# Mutations at the interface of a minibinder with a RES family NAD+ phosphorylase

The binder covers a largely hydrophobic surface on a RES family NAD+ phosphorylase from Gammaproteobacteria. This surface consists of an exposed strand rich in aromatic residues, together with neighbouring helices and loops. The structures and effects described here are computed predictions, and none rests on a binding measurement.

Target sequence: MSFKSWLSYSGFSSKTSARPQDPLDNNSREFLASILDTCKTKVRKLSAGTMVWRAQAGSHNVASPDFHIDERVPYTFKRMKPDAEHSSDGRANTKGIPCLYVAADAETAIHEIRPWPSLVVSLGKLKLVRELKFIDFSESSDSEQFPYFFFNEPSADEIIKAVWAAMDFAFSWPVAESDSKSEYVPTQIISELIKSKGYDGIIYKSSIAKGRNYVLFNLNDAEVVQCDLFEVTKVKFDFEKLY

Starting 65-residue minibinder: MVYLQYGLMWFIIERTKDSSGKSTFKPVKYGNPPKDRITTKRVIEAILKANSDEDLKRRVIEVFK

Backbone model:
Amino acid sequence: MSFKSWLSYSGFSSKTSARPQDPLDNNSREFLASILDTCKTKVRKLSAGTMVWRAQAGSHNVASPDFHIDERVPYTFKRMKPDAEHSSDGRANTKGIPCLYVAADAETAIHEIRPWPSLVVSLGKLKLVRELKFIDFSESSDSEQFPYFFFNEPSADEIIKAVWAAMDFAFSWPVAESDSKSEYVPTQIISELIKSKGYDGIIYKSSIAKGRNYVLFNLNDAEVVQCDLFEVTKVKFDFEKLY
Amino acid sequence: MVYLQYGLMWFIIERTKDSSGKSTFKPVKYGNPPKDRITTKRVIEAILKANSDEDLKRRVIEVFK
Repeated sequence: MSFKSWLSYSGFSSKTSARPQDPLDNNSREFLASILDTCKTKVRKLSAGTMVWRAQAGSHNVASPDFHIDERVPYTFKRMKPDAEHSSDGRANTKGIPCLYVAADAETAIHEIRPWPSLVVSLGKLKLVRELKFIDFSESSDSEQFPYFFFNEPSADEIIKAVWAAMDFAFSWPVAESDSKSEYVPTQIISELIKSKGYDGIIYKSSIAKGRNYVLFNLNDAEVVQCDLFEVTKVKFDFEKLY
Repeated sequence: MVYLQYGLMWFIIERTKDSSGKSTFKPVKYGNPPKDRITTKRVIEAILKANSDEDLKRRVIEVFK
């Protein structure tokens, strides 16, 4: 079974966001089945020992009786991972059930926390403790270079690419504090589907940086092996008058 | 109809030709669940200005470069 339309994600997203408490209707169930049927070509394995990065704003201050200056140290290894009591909703997790959000490189990790200049950042380097199987949404979205145009009815393969690219954007797109929590619902459902099939996580592109983001469904699948302090020195914004 | 999609942003575009063979384009429906209003505006402007399929592609690609 494959997707009914190049707009299938838009329809799924609309329905599940509007009524997040309702049971899934038949069209939504069929959409999820089509994800499972098409995801098998999207599997990416990452080896044990692969390094990933996670940034958190802030640091600890340590008293130094032998020095006249404040000493900043990075957060502890334990502090660099989420815990259930303090986890919020994310694209891949509901409040209270944390996932581990990391990046493929340090620069992407720092960009993803959206820092101000002069922010001190604790940057964790983490190591995957075993081989992990991811569903990689970002491969279909490599068309960052070109939008899709369909001057004829799209083929089945073109529909698959379009739907997977829409899902990649849905995971990658920033959510503002003013946005409704229901905007997380479509991607949370998809993440739970993928997790329920025994995959270890997902990969999606960063909308803010050049790199990729990973979600690990099990916090224990990566270990913090290093944590360093960074200071953000410059941030650039582009802006335009809205009419 | 012409269909345009970039990630979550999508347009359904009516194409018509006038008596001189020139194409005109009109967005008849579109969506952008992420709040990227500037890019949406630029794409709509590109659609309305285009005069051929090739010109439509060129103008829209320019918005996303």

The binder's first strand pairs with the target strand, with backbone hydrogen bonds from binder Tyr3 and Gln5 to target Phe150 and Tyr148. Its second helix lies over target Pro147, Phe149 and Phe151, while its first helix reaches target Glu240 and Leu242. Each trial is compared with the parent sequence, the best design at that point.

## Trial 1: Q5Y

Q5Y is expected to reduce affinity. The tyrosine keeps glutamine's hydrogen bonds to target Tyr148 and Ala162 and adds packing against Tyr148 and Phe150. However, binder Leu8 loses target Ala166 and Ala170, and binder Arg37 loses target Leu242, suggesting that the ring fits only at a cost elsewhere. Gln5 is retained.

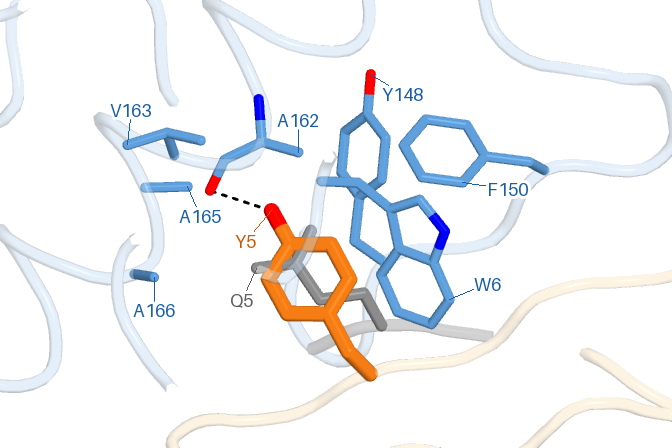
Q5Y is shown with the old side chain in gray, the new one in orange, and target residues including Trp6, Tyr148, Phe150 and Ala162 in blue. Each close-up shows one of several predicted models, with close polar atoms joined by dashes; some don't hold up in repeat predictions, and the text doesn't count them.

## Trial 2: V60L

A reduction in affinity is expected from V60L. In the binder's second helix, valine touches target Pro147 and Phe149, whereas leucine touches only Phe149. Binder Tyr6 also loses target Phe169, although binder Lys35 gains a salt bridge to target Glu183. The longer side chain may fit this space poorly, and Val60 stays.

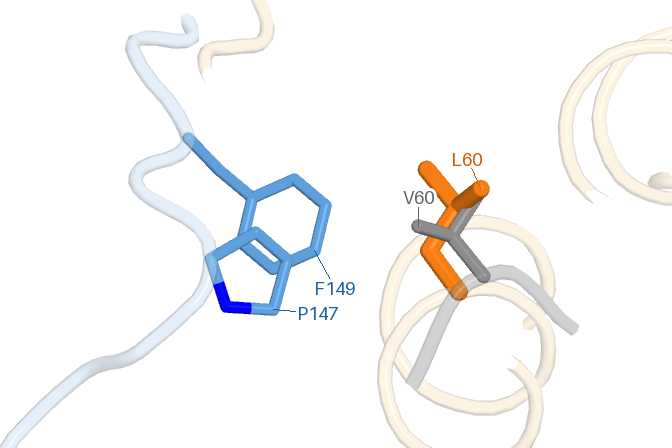
V60L is shown beside target Pro147 and Phe149.

## Trial 3: V2I + D53F

Together, V2I + D53F are expected to reduce affinity. Isoleucine meets target Phe151 as valine does, and the phenylalanine adds target Phe149 to aspartate's contact with Phe151. Further along the second helix, binder Lys57 and Ile61 lose target Phe151 and Phe146, respectively, so the new ring may displace existing packing. Neither mutation is kept.

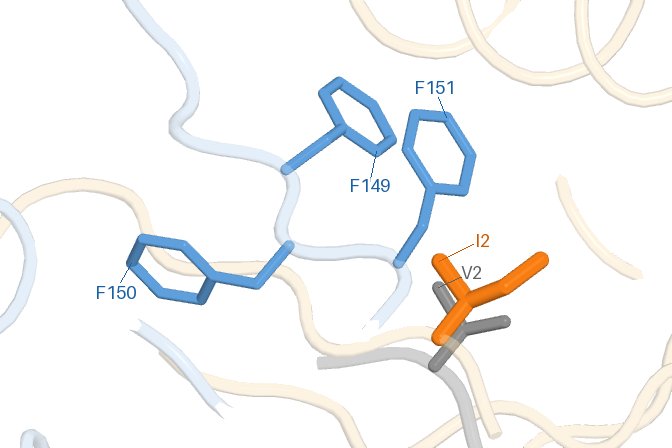
V2I is shown with target Phe149, Phe150 and Phe151.

## Trial 4: K41R + D53I

K41R + D53I is predicted to reduce affinity and is set aside. Binder Lys41, in the first helix, only grazes target Tyr243, while arginine forms a salt bridge with target Glu240. Isoleucine preserves aspartate's contact with target Phe151, and binder Tyr3 loses target Pro154. These contacts do not clearly explain the result.

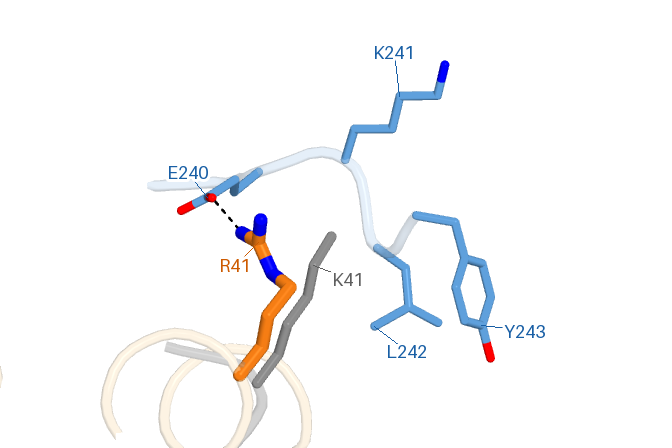
K41R is shown near target Glu240, Leu242 and Tyr243.

## Trial 5: L8Y

With L8Y, expected affinity is reduced. From a binder loop, leucine nestles among target Tyr9, Ala166, Phe169 and Ala170. Tyrosine keeps only Phe169 of these and reaches Trp173 instead, while binder Ile61 loses target Phe146. A branched aliphatic group probably suits the surface around the two alanines better than a long phenol does. Leu8 remains.

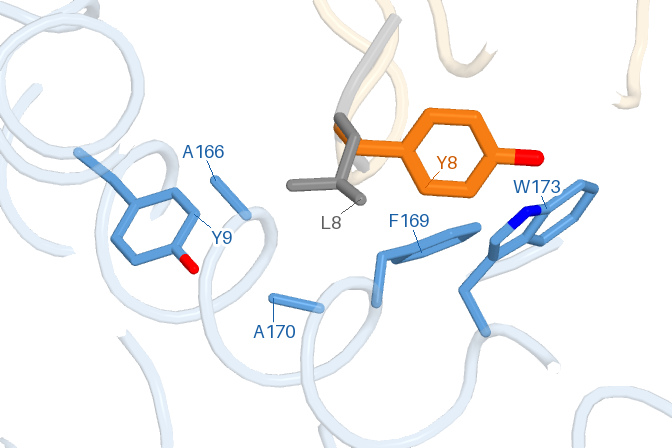
L8Y is shown among target Tyr9, Ala166, Phe169, Ala170 and Trp173.

## Trial 6: K35L

K35L is expected to enhance affinity and enters the parent sequence. This binder loop residue exchanges a salt bridge with target Asp179 for packing against target Trp173. Exposed salt bridges often contribute little because water competes for both charges. The benefit could come from the nonpolar contact or simply from removing the lysine.

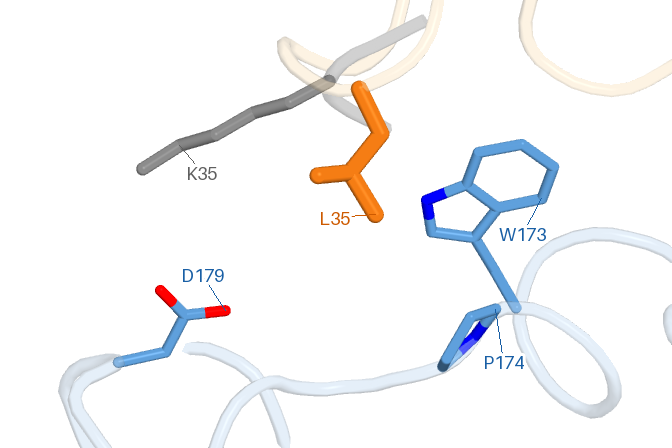
K35L is shown with target Trp173, Pro174 and Asp179.

## Trial 7: D53H + K57Q

The prediction for D53H + K57Q is reduced affinity, so the parent sequence stands. Both helix positions keep their target partners, Phe151 for residue 53 and both Phe149 and Phe151 for residue 57. Elsewhere, binder Ile12 and Leu56 lose target Trp6 and Phe151, respectively. The original opposite charges, about a turn apart, may help steady the helix.

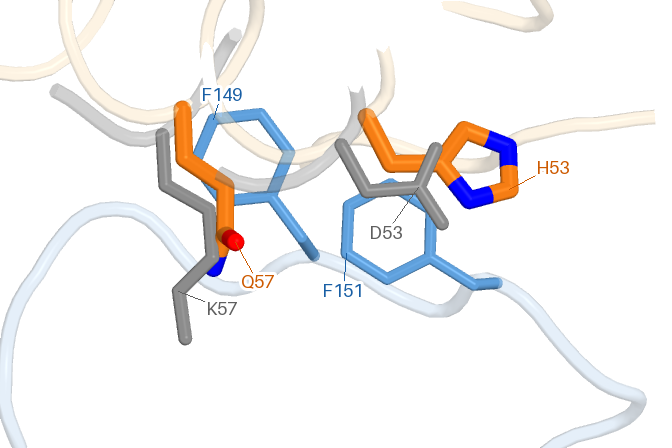
D53H + K57Q is shown against target Phe149 and Phe151.

## Trial 8: Q5L + L8Y

Q5L + L8Y is expected to reduce affinity sharply and is discarded. Binder Leu5 retains the strand pairing and the packing with target Trp6 and Ala162, but cannot reproduce glutamine's hydrogen bond to the Ala162 backbone. Binder Tyr8 again gives up target Tyr9, Ala166 and Ala170, and binder Tyr3 loses target Pro154. The polar and packing losses may compound each other.

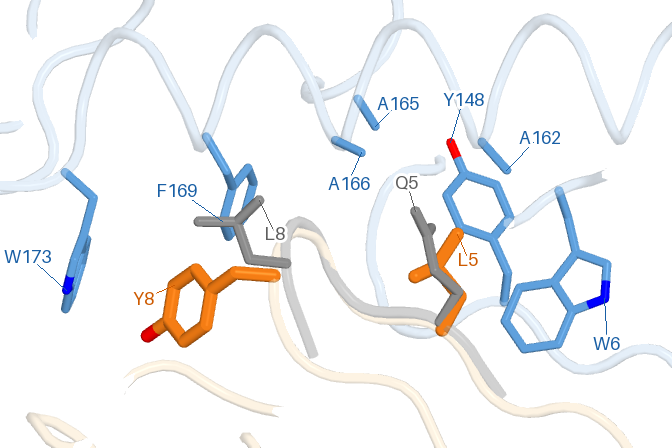
Q5L + L8Y is shown with target residues including Trp6, Ala162, Phe169 and Trp173.

## Trial 9: R15D + K41R

Reduced affinity is expected for R15D + K41R, and neither mutation is carried forward. On the binder's second strand, Arg15 brushes target Phe151, whereas aspartate makes no lasting contact. Binder Arg41 replaces lysine's marginal contact with target Leu242 with a hydrogen bond to its backbone. The contacts offer no clear cause for the decline.

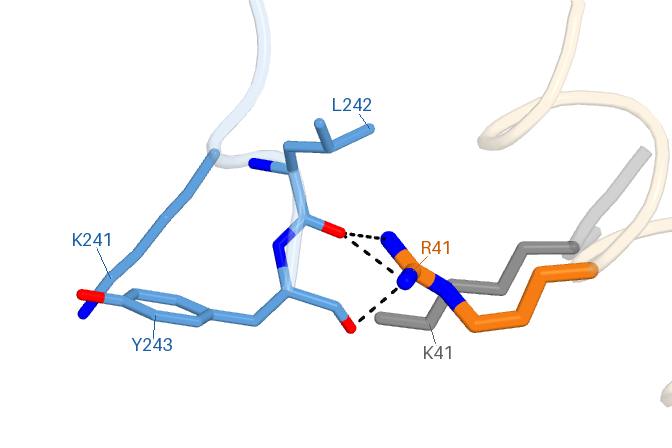
K41R is shown beside target Lys241, Leu242 and Tyr243.

## Trial 10: Y3W + D53A

Introducing Y3W + D53A is expected to reduce affinity. Tryptophan keeps tyrosine's contacts with target Trp6 and Phe150 but trades Pro154 for the more polar Asn152, perhaps a poorer match for its large ring. Alanine still touches target Phe151, while binder Leu35 loses target Trp173. The effects cannot be separated, and the parent sequence is unchanged.

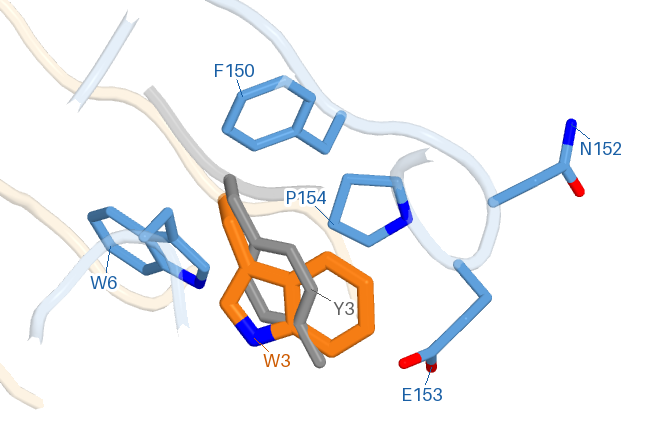
Y3W is shown with target Trp6, Phe150, Asn152 and Pro154.

## Trial 11: K57N + F64W

K57N + F64W reduces predicted affinity and is not adopted. At the end of the binder's second helix, tryptophan extends phenylalanine's contact with target Pro147 to Phe146 and Phe169, while asparagine keeps Phe149 but loses Phe151. Despite some gains elsewhere, binder Tyr6, Ile12 and Leu35 lose target Phe169, Trp6 and Trp173, respectively. The new ring may compete with binder Tyr6 for the same surface.

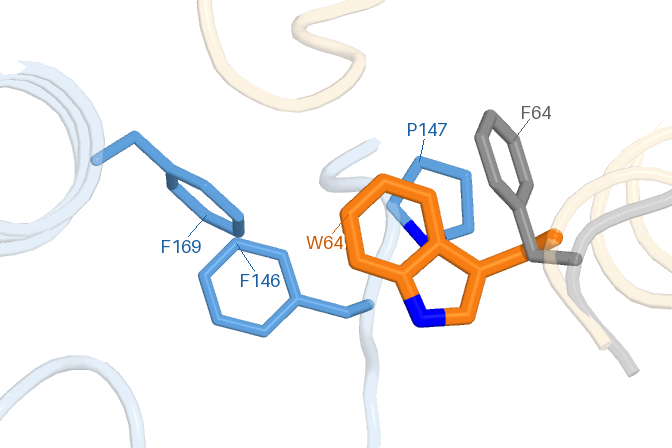
F64W is shown against target Phe146, Pro147 and Phe169.

## Trial 12: Y6H + K57A

For Y6H + K57A, the expected effect is reduced affinity. In the binder's first strand, histidine retains target Pro147 but not tyrosine's contact with Phe169. Alanine retains target Phe149 but not lysine's contact with Phe151. Both shorter side chains probably leave aromatic surface uncovered, and the pair is dropped.

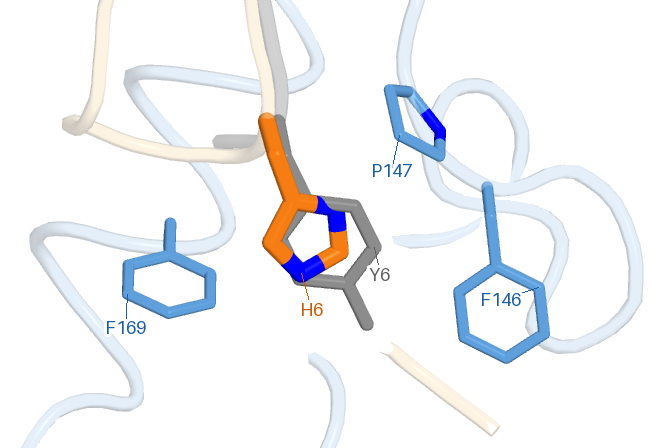
Y6H is shown near target Phe146, Pro147 and Phe169.

## Trial 13: E45D + F64L

E45D + F64L is expected to enhance affinity, and both mutations join the parent sequence. Binder residue 45, in the first helix, has no persistent target contact in either form. Leucine touches target Pro147 as phenylalanine does, and binder Ile61 gains target Phe149. The smaller side chain may let the second helix settle more closely, although a contribution from E45D cannot be excluded.

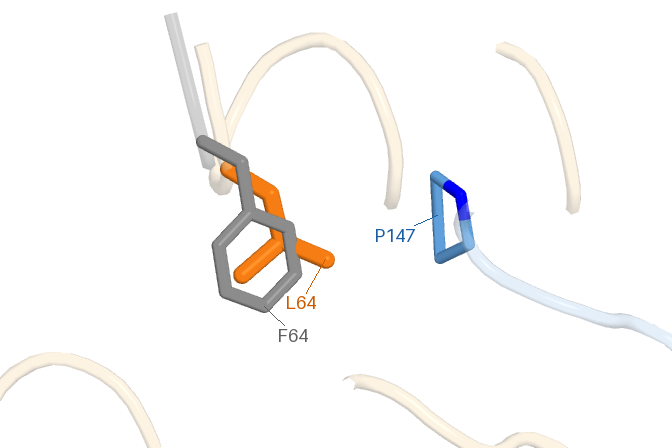
F64L is shown beside target Pro147.

## Trial 14: Q5L + L64F

A large reduction in affinity is expected from Q5L + L64F, so binder Gln5 and Leu64 stay. Residue 64 still meets target Pro147, but binder Leu5 again lacks the hydrogen bond to target Ala162. Binder Leu4 gains target Pro147, while binder Tyr6, Leu8 and Arg37 lose target Phe169, Ala170 and Leu242, respectively. Q5L is common to this decline and that of trial 8, which implicates the hydrogen bond without isolating it.

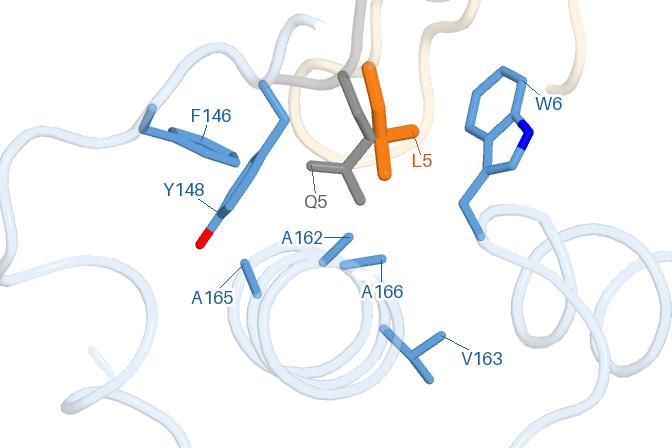
Q5L is shown among target residues including Trp6, Tyr148 and Ala162.

## Trial 15: L35I + L64A

L35I + L64A is predicted to reduce affinity, and the parent sequence is kept. Isoleucine only skims target Trp173, where leucine rests against it, and alanine contacts target Phe146 in place of Pro147. Binder Trp10 gains a hydrogen bond to target Ser10 and binder Val60 gains target Pro147, but binder Tyr6, Ile12 and Ile61 lose aromatic partners. Alanine may be too small to seat the end of the helix.

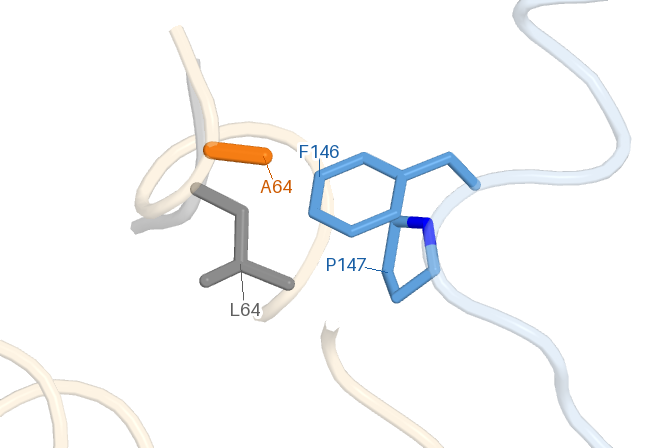
L64A is shown with target Phe146 and Pro147.

## Trial 16: Y3M + L35G

Enhanced affinity is expected from Y3M + L35G, and both are carried forward. Methionine preserves tyrosine's strand pairing and its packing with target Trp6, Phe150 and Pro154. Glycine gives up leucine's contact with target Trp173, which therefore appears dispensable. The contacts do not explain the gain, though a flexible methionine or a freer loop backbone might ease the fit.

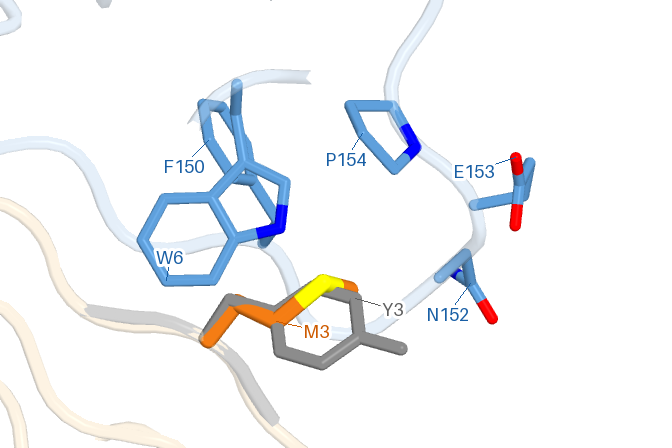
Y3M is shown with target Trp6, Phe150, Asn152 and Pro154.

## Final design: Y3M + K35G + E45D + F64L

The best design comes from trial 16. Its interface is predicted with confidence, and its mutations together are expected to enhance affinity greatly over the starting design.

Final sequence: MVMLQYGLMWFIIERTKDSSGKSTFKPVKYGNPPGDRITTKRVIDAILKANSDEDLKRRVIEVLK

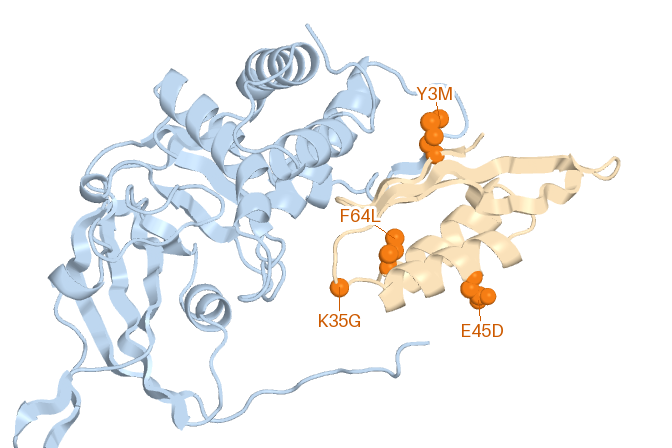
The final complex is shown with the target in pale blue, the binder in pale orange, and side chains that differ from the start as orange spheres.

The predictions favor a binder strand that pairs with target Tyr148 and Phe150 and carries side chains matched to the surrounding surface. Glutamine is preferred at binder position 5, where it reaches the target Ala162 backbone without the bulk of a ring. Methionine suits position 3, against target Trp6, Phe150 and Pro154. Binder Tyr6 spans target Pro147 and Phe169, and binder Leu8 fits beside target Tyr9 and Ala170.

Over target Pro147, Phe149 and Phe151, the favored binder helix keeps Asp53, Lys57 and Val60, with a medium-sized aliphatic residue at position 64. Binder position 35 fares better with leucine or glycine than with lysine, and in the final model binder Pro33, Pro34 and Asp36 engage target Trp173. Binder Arg42 supplies a salt bridge to target Glu240.

The predictions disfavor tyrosine at binder positions 5 and 8, leucine at 60 and, most strongly, combinations containing Q5L. Tryptophan at 3 or 64 and arginine at 41 also appear only in poorer designs, though always alongside another mutation. Added bulk or an extra contact is not enough on this surface, and every trial that separates binder Tyr6 from target Phe169 is expected to reduce affinity.